# Editing a minibinder against protein sleepless

The target is protein sleepless from Meganyctiphanes norvegica.

Target sequence: MKLLLAVVVLVALMGQGKSLQCYYCTNNPISVGIPQDPNCGNTDYSTEDPSFIEEWSGFDGCLTRVYSDGKVERDGAFGNFDDGECDVGMFESTECFCHGDLCNIDLCEGCDA

Starting binder sequence: QRRLRRKYRRVIRSYPRFVYRLRKLAQDKDGDKEIEKFVKEFLKFVKRVTPDDPDFYKEMKKKVKELLKELRQ

The two are predicted to dock like this:
């Protein structure tokens, strides 16, 4: 019984080991529910501040959202998408997707389709 | 066929992110105004990307109304 429980916990932890880290910030003052970082729109964005990193097993990837005024949001992403895929988002934004920890570093500049 | 799947996929993919953010806003005592704004923008997005399917818009609006009832409980 103890061995079986340990195996179940390890399998559950191995599933949880697919948690994905995404940058998690915005420089858009009208955004709510996501932390403000004035540097979030930087072309070479990088931070080790845990306030601007969200890790969750529910993320399927990461995204960058660029609003029509050039403001930026970085967030976790859900669903199926290809690396670098672009899409239309809320608030007349463009979204681009990626897979991998902290992969959401670009500004969707290839998205003009 | 891909175009038809893409527009519905846009909404379906955006919905769990919308729910995630909405639940975070609902935990904030001052979040009601921002919830209303966020809901309006989501439904506007649904109408914009599926303009040829008013029944889908109505179903999404119904789902959002049910979610708002749950959050206010």
């Amino acid at each position: 019984m103890k061995l079986l429980l340990a195996v179940v916990v390890l399998v559950a932890l191995m599933g949880q080991g697919k948690s994905l880290q995404c940058y998690y910030c915005t420089n858009n003052p009208i955004s709510v529910g996501i932390p403000q970082d004035p540097n979030c729109g930087n072309t070479d964005y990088s931070t080790e501040d845990p306030s601007f990193i969200e890790e969750w097993s529910g993320f399927d990837g990461c995204l960058t959202r660029v609003y029509s005024d050039g403001k930026v949001e970085r967030d976790g992403a859900f669903g199926n998408f290809d690396d670098g895929e672009c899409d239309v988002g809320m608030f007349e934004s463009t979204e681009c997707f990626c897979h991998g920890d902290l992969c959401n570093i670009d500004l969707c500049e290839g998205c003009d389709a | 066929q891909r175009r038809l799947r893409r527009k519905y996929r846009r909404v379906i993919r955006s919905y769990p992110r919308f729910v995630y953010r909405l639940r975070k806003l609902a935990q904030d005592k001052d979040g009601d105004k921002e919830i209303e704004k966020f809901v309006k923008e989501f439904l506007k997005f649904v109408k914009r990307v599926t303009p040829d399917d008013p029944d889908f818009y109505k179903e999404m609006k119904k789902k959002v109304k049910e979610l708002l009832k749950e959050l206010r409980q």

All structures and binding outcomes here are computational estimates, and none has been measured.

## The two binding helices

Mutant R10K + L25M + R48E is predicted to preserve target binding at about the starting level. The first two edits lie in the binder's helix 1 and the third in helix 2. Neither this candidate nor the starting design settles into a reliable pose, so there are no contacts to compare. The starting design remains the parent sequence.

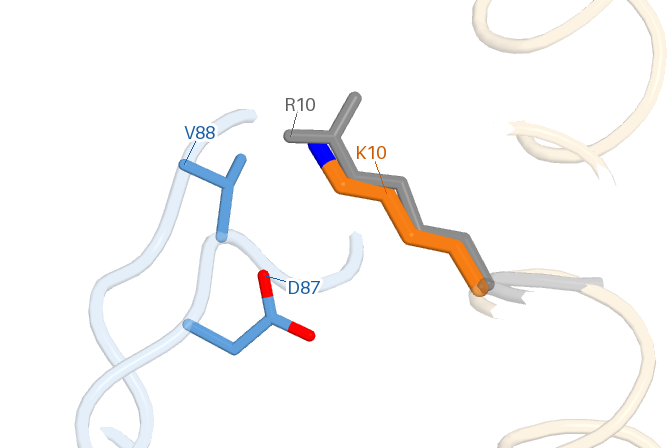
R10K near target Asp87 and Val88, with the old binder laid onto the new pose; in the close-ups, the old side chain is gray, the new one orange and target residues blue. Throughout, dashed lines are the polar contacts of just the one model drawn; the text follows the consensus of the predictions, so the two can differ.

Note on F38Y: predicted binding goes up. The complex now has a credible pose, with Tyr38 of binder helix 2 resting against target Val32 and Phe91. Tyrosine keeps an aromatic ring for these nonpolar partners and adds a hydroxyl, which may suit a partly exposed site. Without a dependable earlier pose, the cause remains uncertain. F38Y enters the parent sequence.

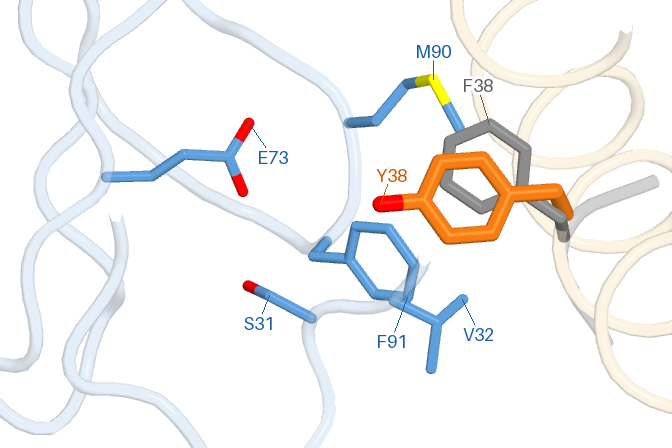
F38Y with target Ser31, Val32, Glu73, Met90 and Phe91.

With P16W, predicted binding weakens. Proline and tryptophan at this helix 1 position both lie against target Phe78, but three other contacts disappear: binder Arg10 with target Val88, binder Tyr20 with target Glu54, and binder Arg21 with target Gly33. The bulky indole probably shifts how the helix sits. The parent sequence keeps Pro16.

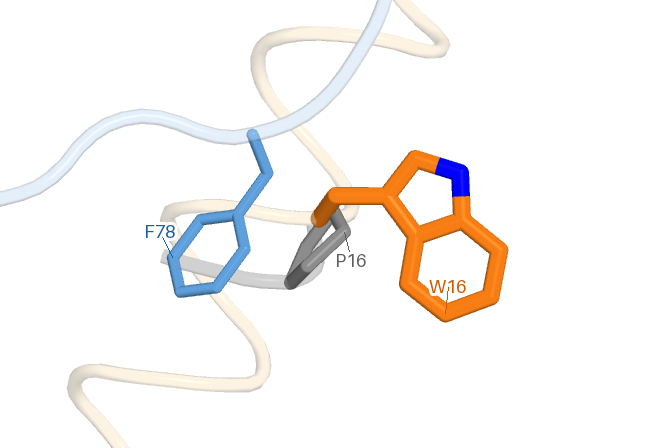
P16W beside target Phe78.

## Around the target's Ile30–Gly33 loop

Mutant K37E is expected to leave target binding about the same. Lys37, in binder helix 2, donates a hydrogen bond to the backbone of target Ile30. Glutamate cannot do this and finds no lasting partner, and binder Tyr20 also loses its packing against target Glu54. Neither contact appears essential in this setting, but the edit offers no gain and is set aside.

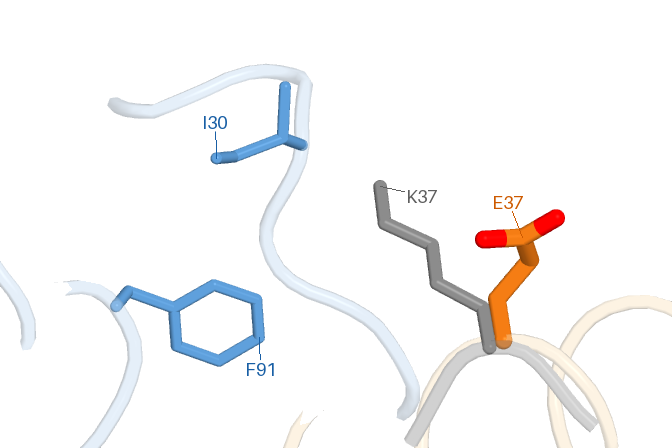
K37E near target Ile30 and Phe91.

Note on V19A + L25I + E41D: predicted binding goes down. The candidate no longer has a reliable pose. In the parent sequence, Val19 of helix 1 makes no persistent target contact, Leu25 at the end of that helix touches target Val32 and Gly33, and Glu41 of helix 2 leans on target Phe91. The edits shorten or reshape all three side chains, so the loss cannot be assigned to any one. None is kept.

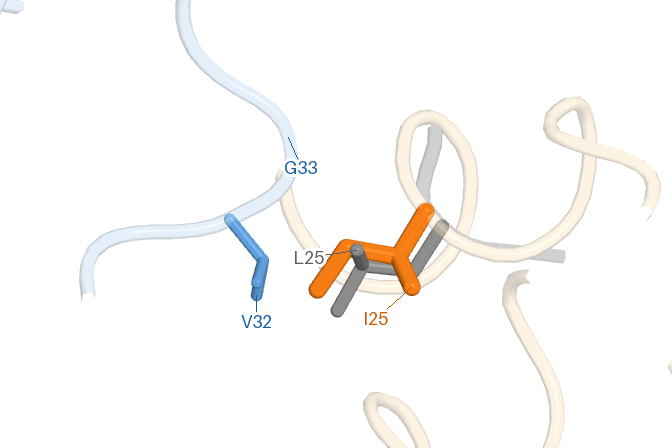
L25I beside target Val32 and Gly33.

With D28M, predicted binding improves greatly. Asp28, in the loop between binder helices 1 and 2, has no steady partner on the target, whereas methionine reaches target Val32. Binder Arg21 also gains a hydrogen bond to target Ser31, although binder Leu25 slips away from target Gly33. The likely benefit is that a flexible nonpolar chain can cover the valine, where a carboxylate would be costly to bury. D28M joins F38Y in the parent sequence.

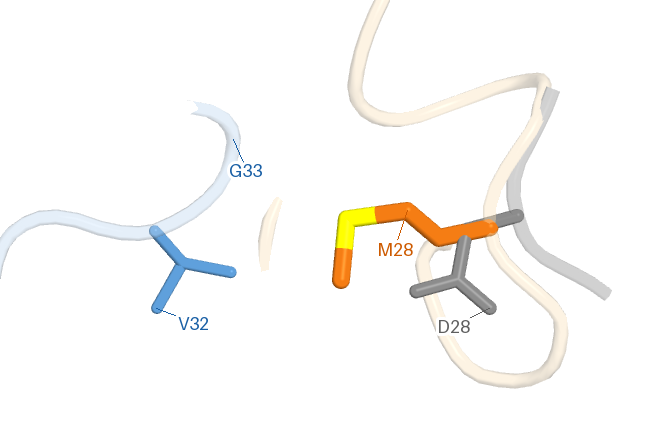
D28M with target Val32 and Gly33.

## The target's Glu85–Glu92 stretch and its neighbors

Mutant R10N is predicted to enhance target binding. Arg10, in binder helix 1, packs against target Asp87 and Val88 and forms a salt bridge with Asp87. Asparagine gives up the charge pairing but still touches Asp87, and it hydrogen bonds to both that residue and the Val88 backbone. A short amide seems to fit this strand better than a long cation, even though binder Arg48 loses a hydrogen bond to the backbone of target Gly89. R10N is carried forward.

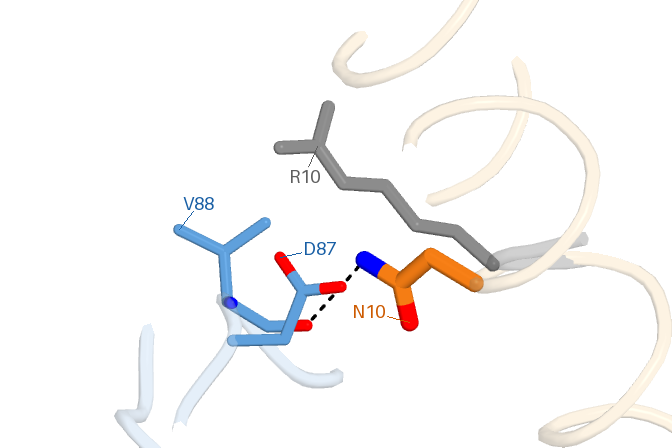
R10N with target Asp87 and Val88.

Note on E41D: predicted binding drops. The shorter acid in helix 2 still touches target Phe91, and the differences appear elsewhere. Binder Tyr38 gains contact with target Met90 while binder Phe18 loses it, and the hydrogen bonds from binder Arg21 and Lys37 to target Ser31 and Ile30 disappear. This suggests a small rearrangement that is unfavorable in this particular parent sequence. Glu41 stays.

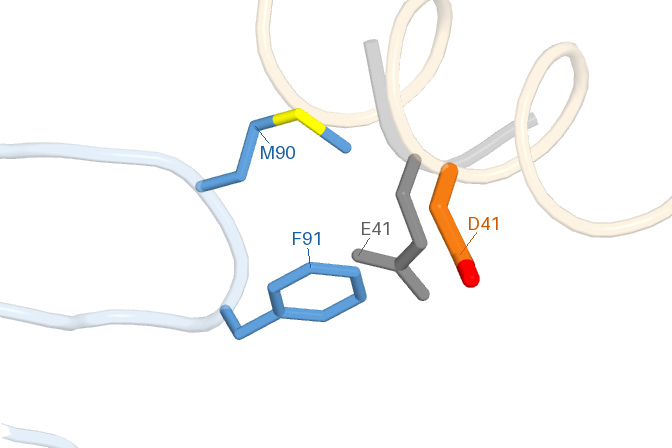
E41D near target Met90 and Phe91.

With E34P, predicted binding holds steady. Both side chains pack against target Val32, and binder Tyr38 gains a hydrogen bond to target Ser31. Position 34 lies near the start of binder helix 2, where proline is usually easier to accommodate than in mid-helix. The acidic group appears dispensable here, but the parent sequence is unchanged.

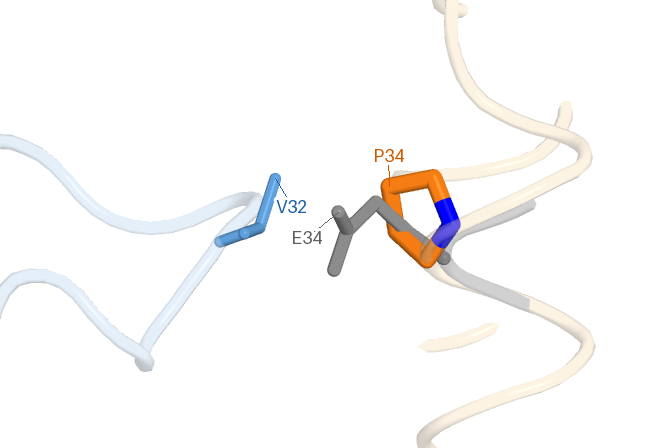
E34P beside target Val32.

Mutant R9T is expected to preserve target binding. Arg9 of binder helix 1 forms a salt bridge with target Glu85, while the short, neutral threonine has no stable target contact. Meanwhile, binder Arg48 gains a salt bridge with target Glu92. The new pair may offset the lost one, or the original may simply contribute little. The parent sequence retains Arg9.

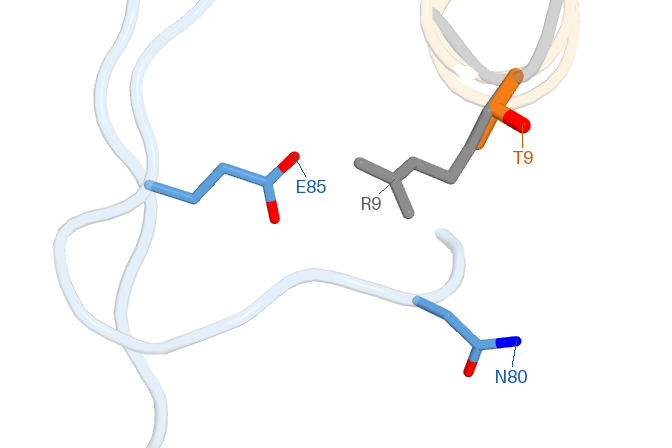
R9T near target Asn80 and Glu85.

Note on R13E: predicted binding goes down sharply. Arg13, one turn further along binder helix 1, forms salt bridges with target Glu85 and Asp87, packs against target Phe97 and hydrogen bonds to the backbone of target Asn80. Glutamate keeps a backbone hydrogen bond and touches target Gly79 and Asn80, but both salt bridges and the aromatic contact are gone. Placing a negative charge near two acids probably adds to the penalty. The edit is discarded.

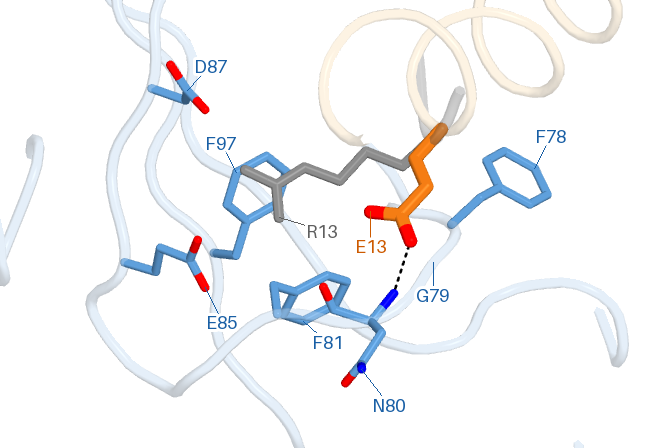
R13E among target Phe78, Gly79, Asn80, Phe81, Glu85, Asp87 and Phe97.

With S14T + F18L + K65E, predicted binding improves. In binder helix 1, Ser14 has no steady target contact, but threonine, with its extra methyl group, meets target Met90. Phe18 packs against that same methionine, whereas leucine only grazes it. Position 65, in helix 3, makes no lasting target contact with either charge. Repacking around target Met90 is a plausible explanation, though no single edit can be credited. All three enter the parent sequence.

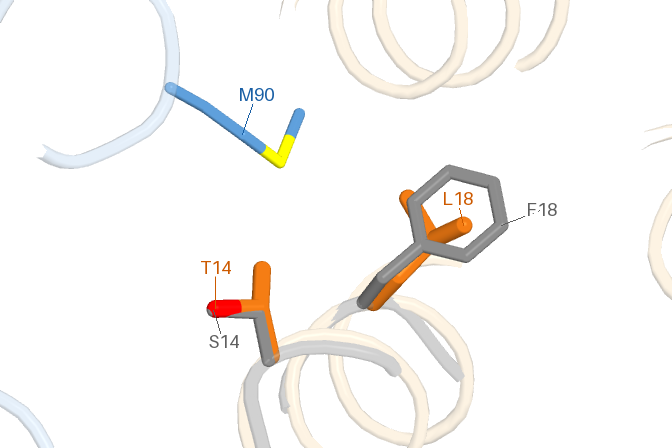
S14T and F18L around target Met90.

Mutant R6L + L18S + E41D is predicted to diminish target binding. Arg6 of binder helix 1 has a salt bridge with target Asp87 and a hydrogen bond to the backbone of target Cys86, and leucine makes neither. Binder Ser18, like the leucine before it, only brushes target Met90, and binder Asp41 still touches target Phe91.

Elsewhere, binder Asn10 and Lys37 lose their hydrogen bonds to the target backbone, binder Arg13 trades target Phe97 for Phe81, and binder Tyr38 gains contact with target Met90. Losing Arg6 is a reasonable suspect, but this candidate does not isolate it. The parent sequence stands.

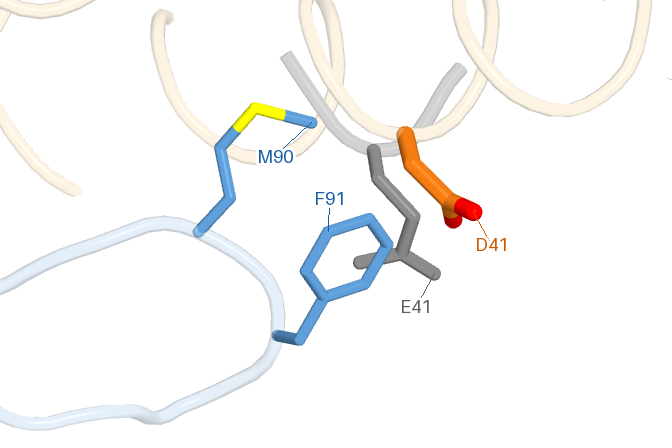
E41D with target Met90 and Phe91.

Note on N10Y: predicted binding falls. Tyrosine packs against target Asp87 and Val88 but makes neither of the hydrogen bonds that binder Asn10 provides. Binder Arg13 again moves from target Phe97 to Phe81. Together with the earlier arginine result, this suggests that well-placed hydrogen bonds matter more than bulk at this helix 1 position. Asn10 is retained.

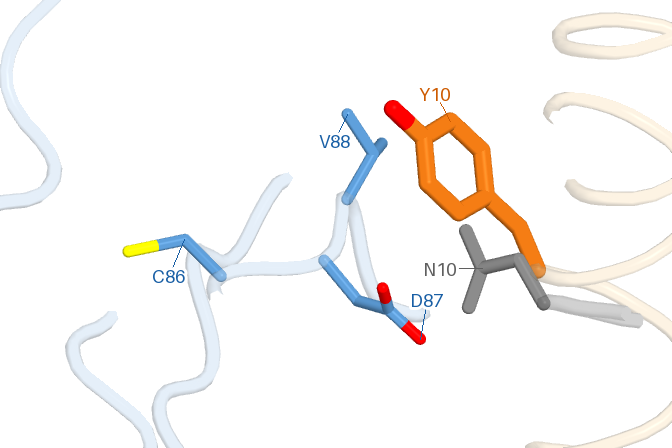
N10Y beside target Cys86, Asp87 and Val88.

## The contacts at target Phe91 and Val32

With E41D, predicted binding holds steady in the current parent sequence. Binder Asp41 keeps the packing against target Phe91 and adds a hydrogen bond to its backbone. The same edit was unfavorable before S14T + F18L + K65E was adopted, so its effect appears to depend on the surrounding sequence. It brings no clear gain, and Glu41 remains.

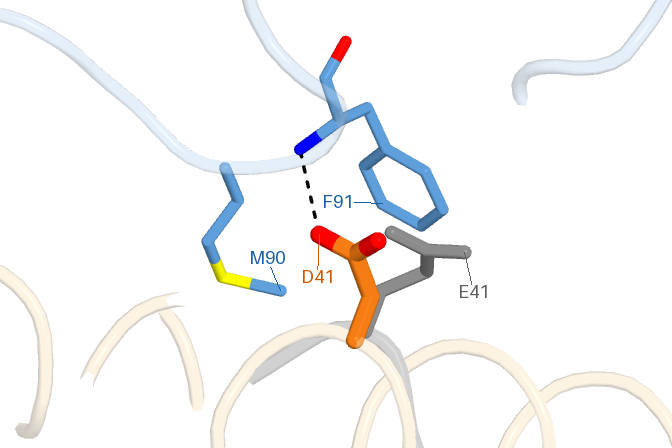
E41D beside target Met90 and Phe91.

Mutant L25I is expected to leave target binding essentially unchanged. Leucine and isoleucine at the end of binder helix 1 both pack against target Val32, and binder Tyr38 picks up packing against that valine too. Either aliphatic shape seems acceptable in this setting, and the parent sequence keeps Leu25.

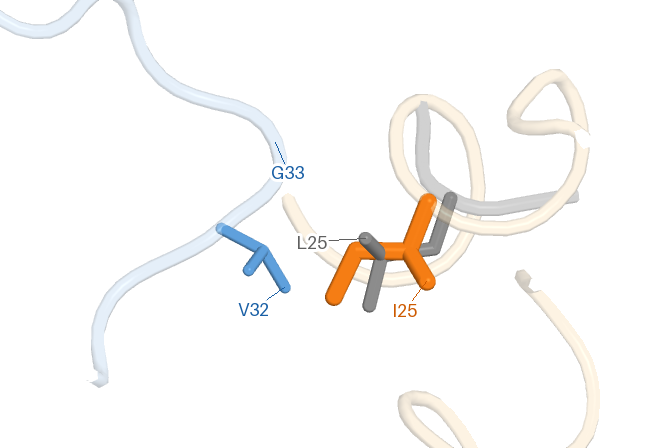
L25I with target Val32 and Gly33.

## The interface as a whole

The best design carries R10N + S14T + F18L + D28M + F38Y + K65E. It has a confidently modelled interface and is predicted to bind far better than the starting design.

Final binder sequence: QRRLRRKYRNVIRTYPRLVYRLRKLAQMKDGDKEIEKYVKEFLKFVKRVTPDDPDFYKEMKKKVEELLKELRQ

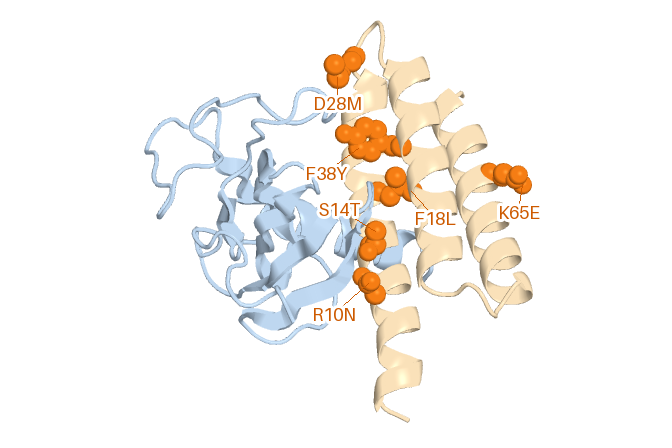
The final complex, with the target pale blue, the binder pale orange and the side chains that differ from the start shown as orange spheres.

The predictions favor a binder whose helix 1 meets the target's acidic residues with positive charges. Binder Arg13, paired with target Glu85 and Asp87, has the strongest support. Binder Arg6 also pairs with Asp87, while Arg9 appears replaceable. At binder position 10, the short hydrogen-bonding asparagine is preferred to arginine or tyrosine. Further along, binder Arg17 pairs with target Glu95, binder Arg21 with target Glu73 and Asp75, and binder Tyr20 and Lys24 engage target Glu54, although these four binder positions were never edited.

The predictions also favor nonpolar cover for target Val32, Met90 and Phe91. Methionine at binder position 28 and an aliphatic residue at 25 serve Val32. Binder Tyr38 packs against Phe91 and, in the final model, hydrogen bonds to target Ser31 and the Val32 backbone. Binder Thr14, Phe42 and Phe45 surround Met90, and the compact binder Pro16 suits target Phe78.

The choices the predictions disfavor are an acid at binder position 13 or 28 and a large aromatic residue at 10 or 16. Shortening binder Glu41 to aspartate is at best neutral.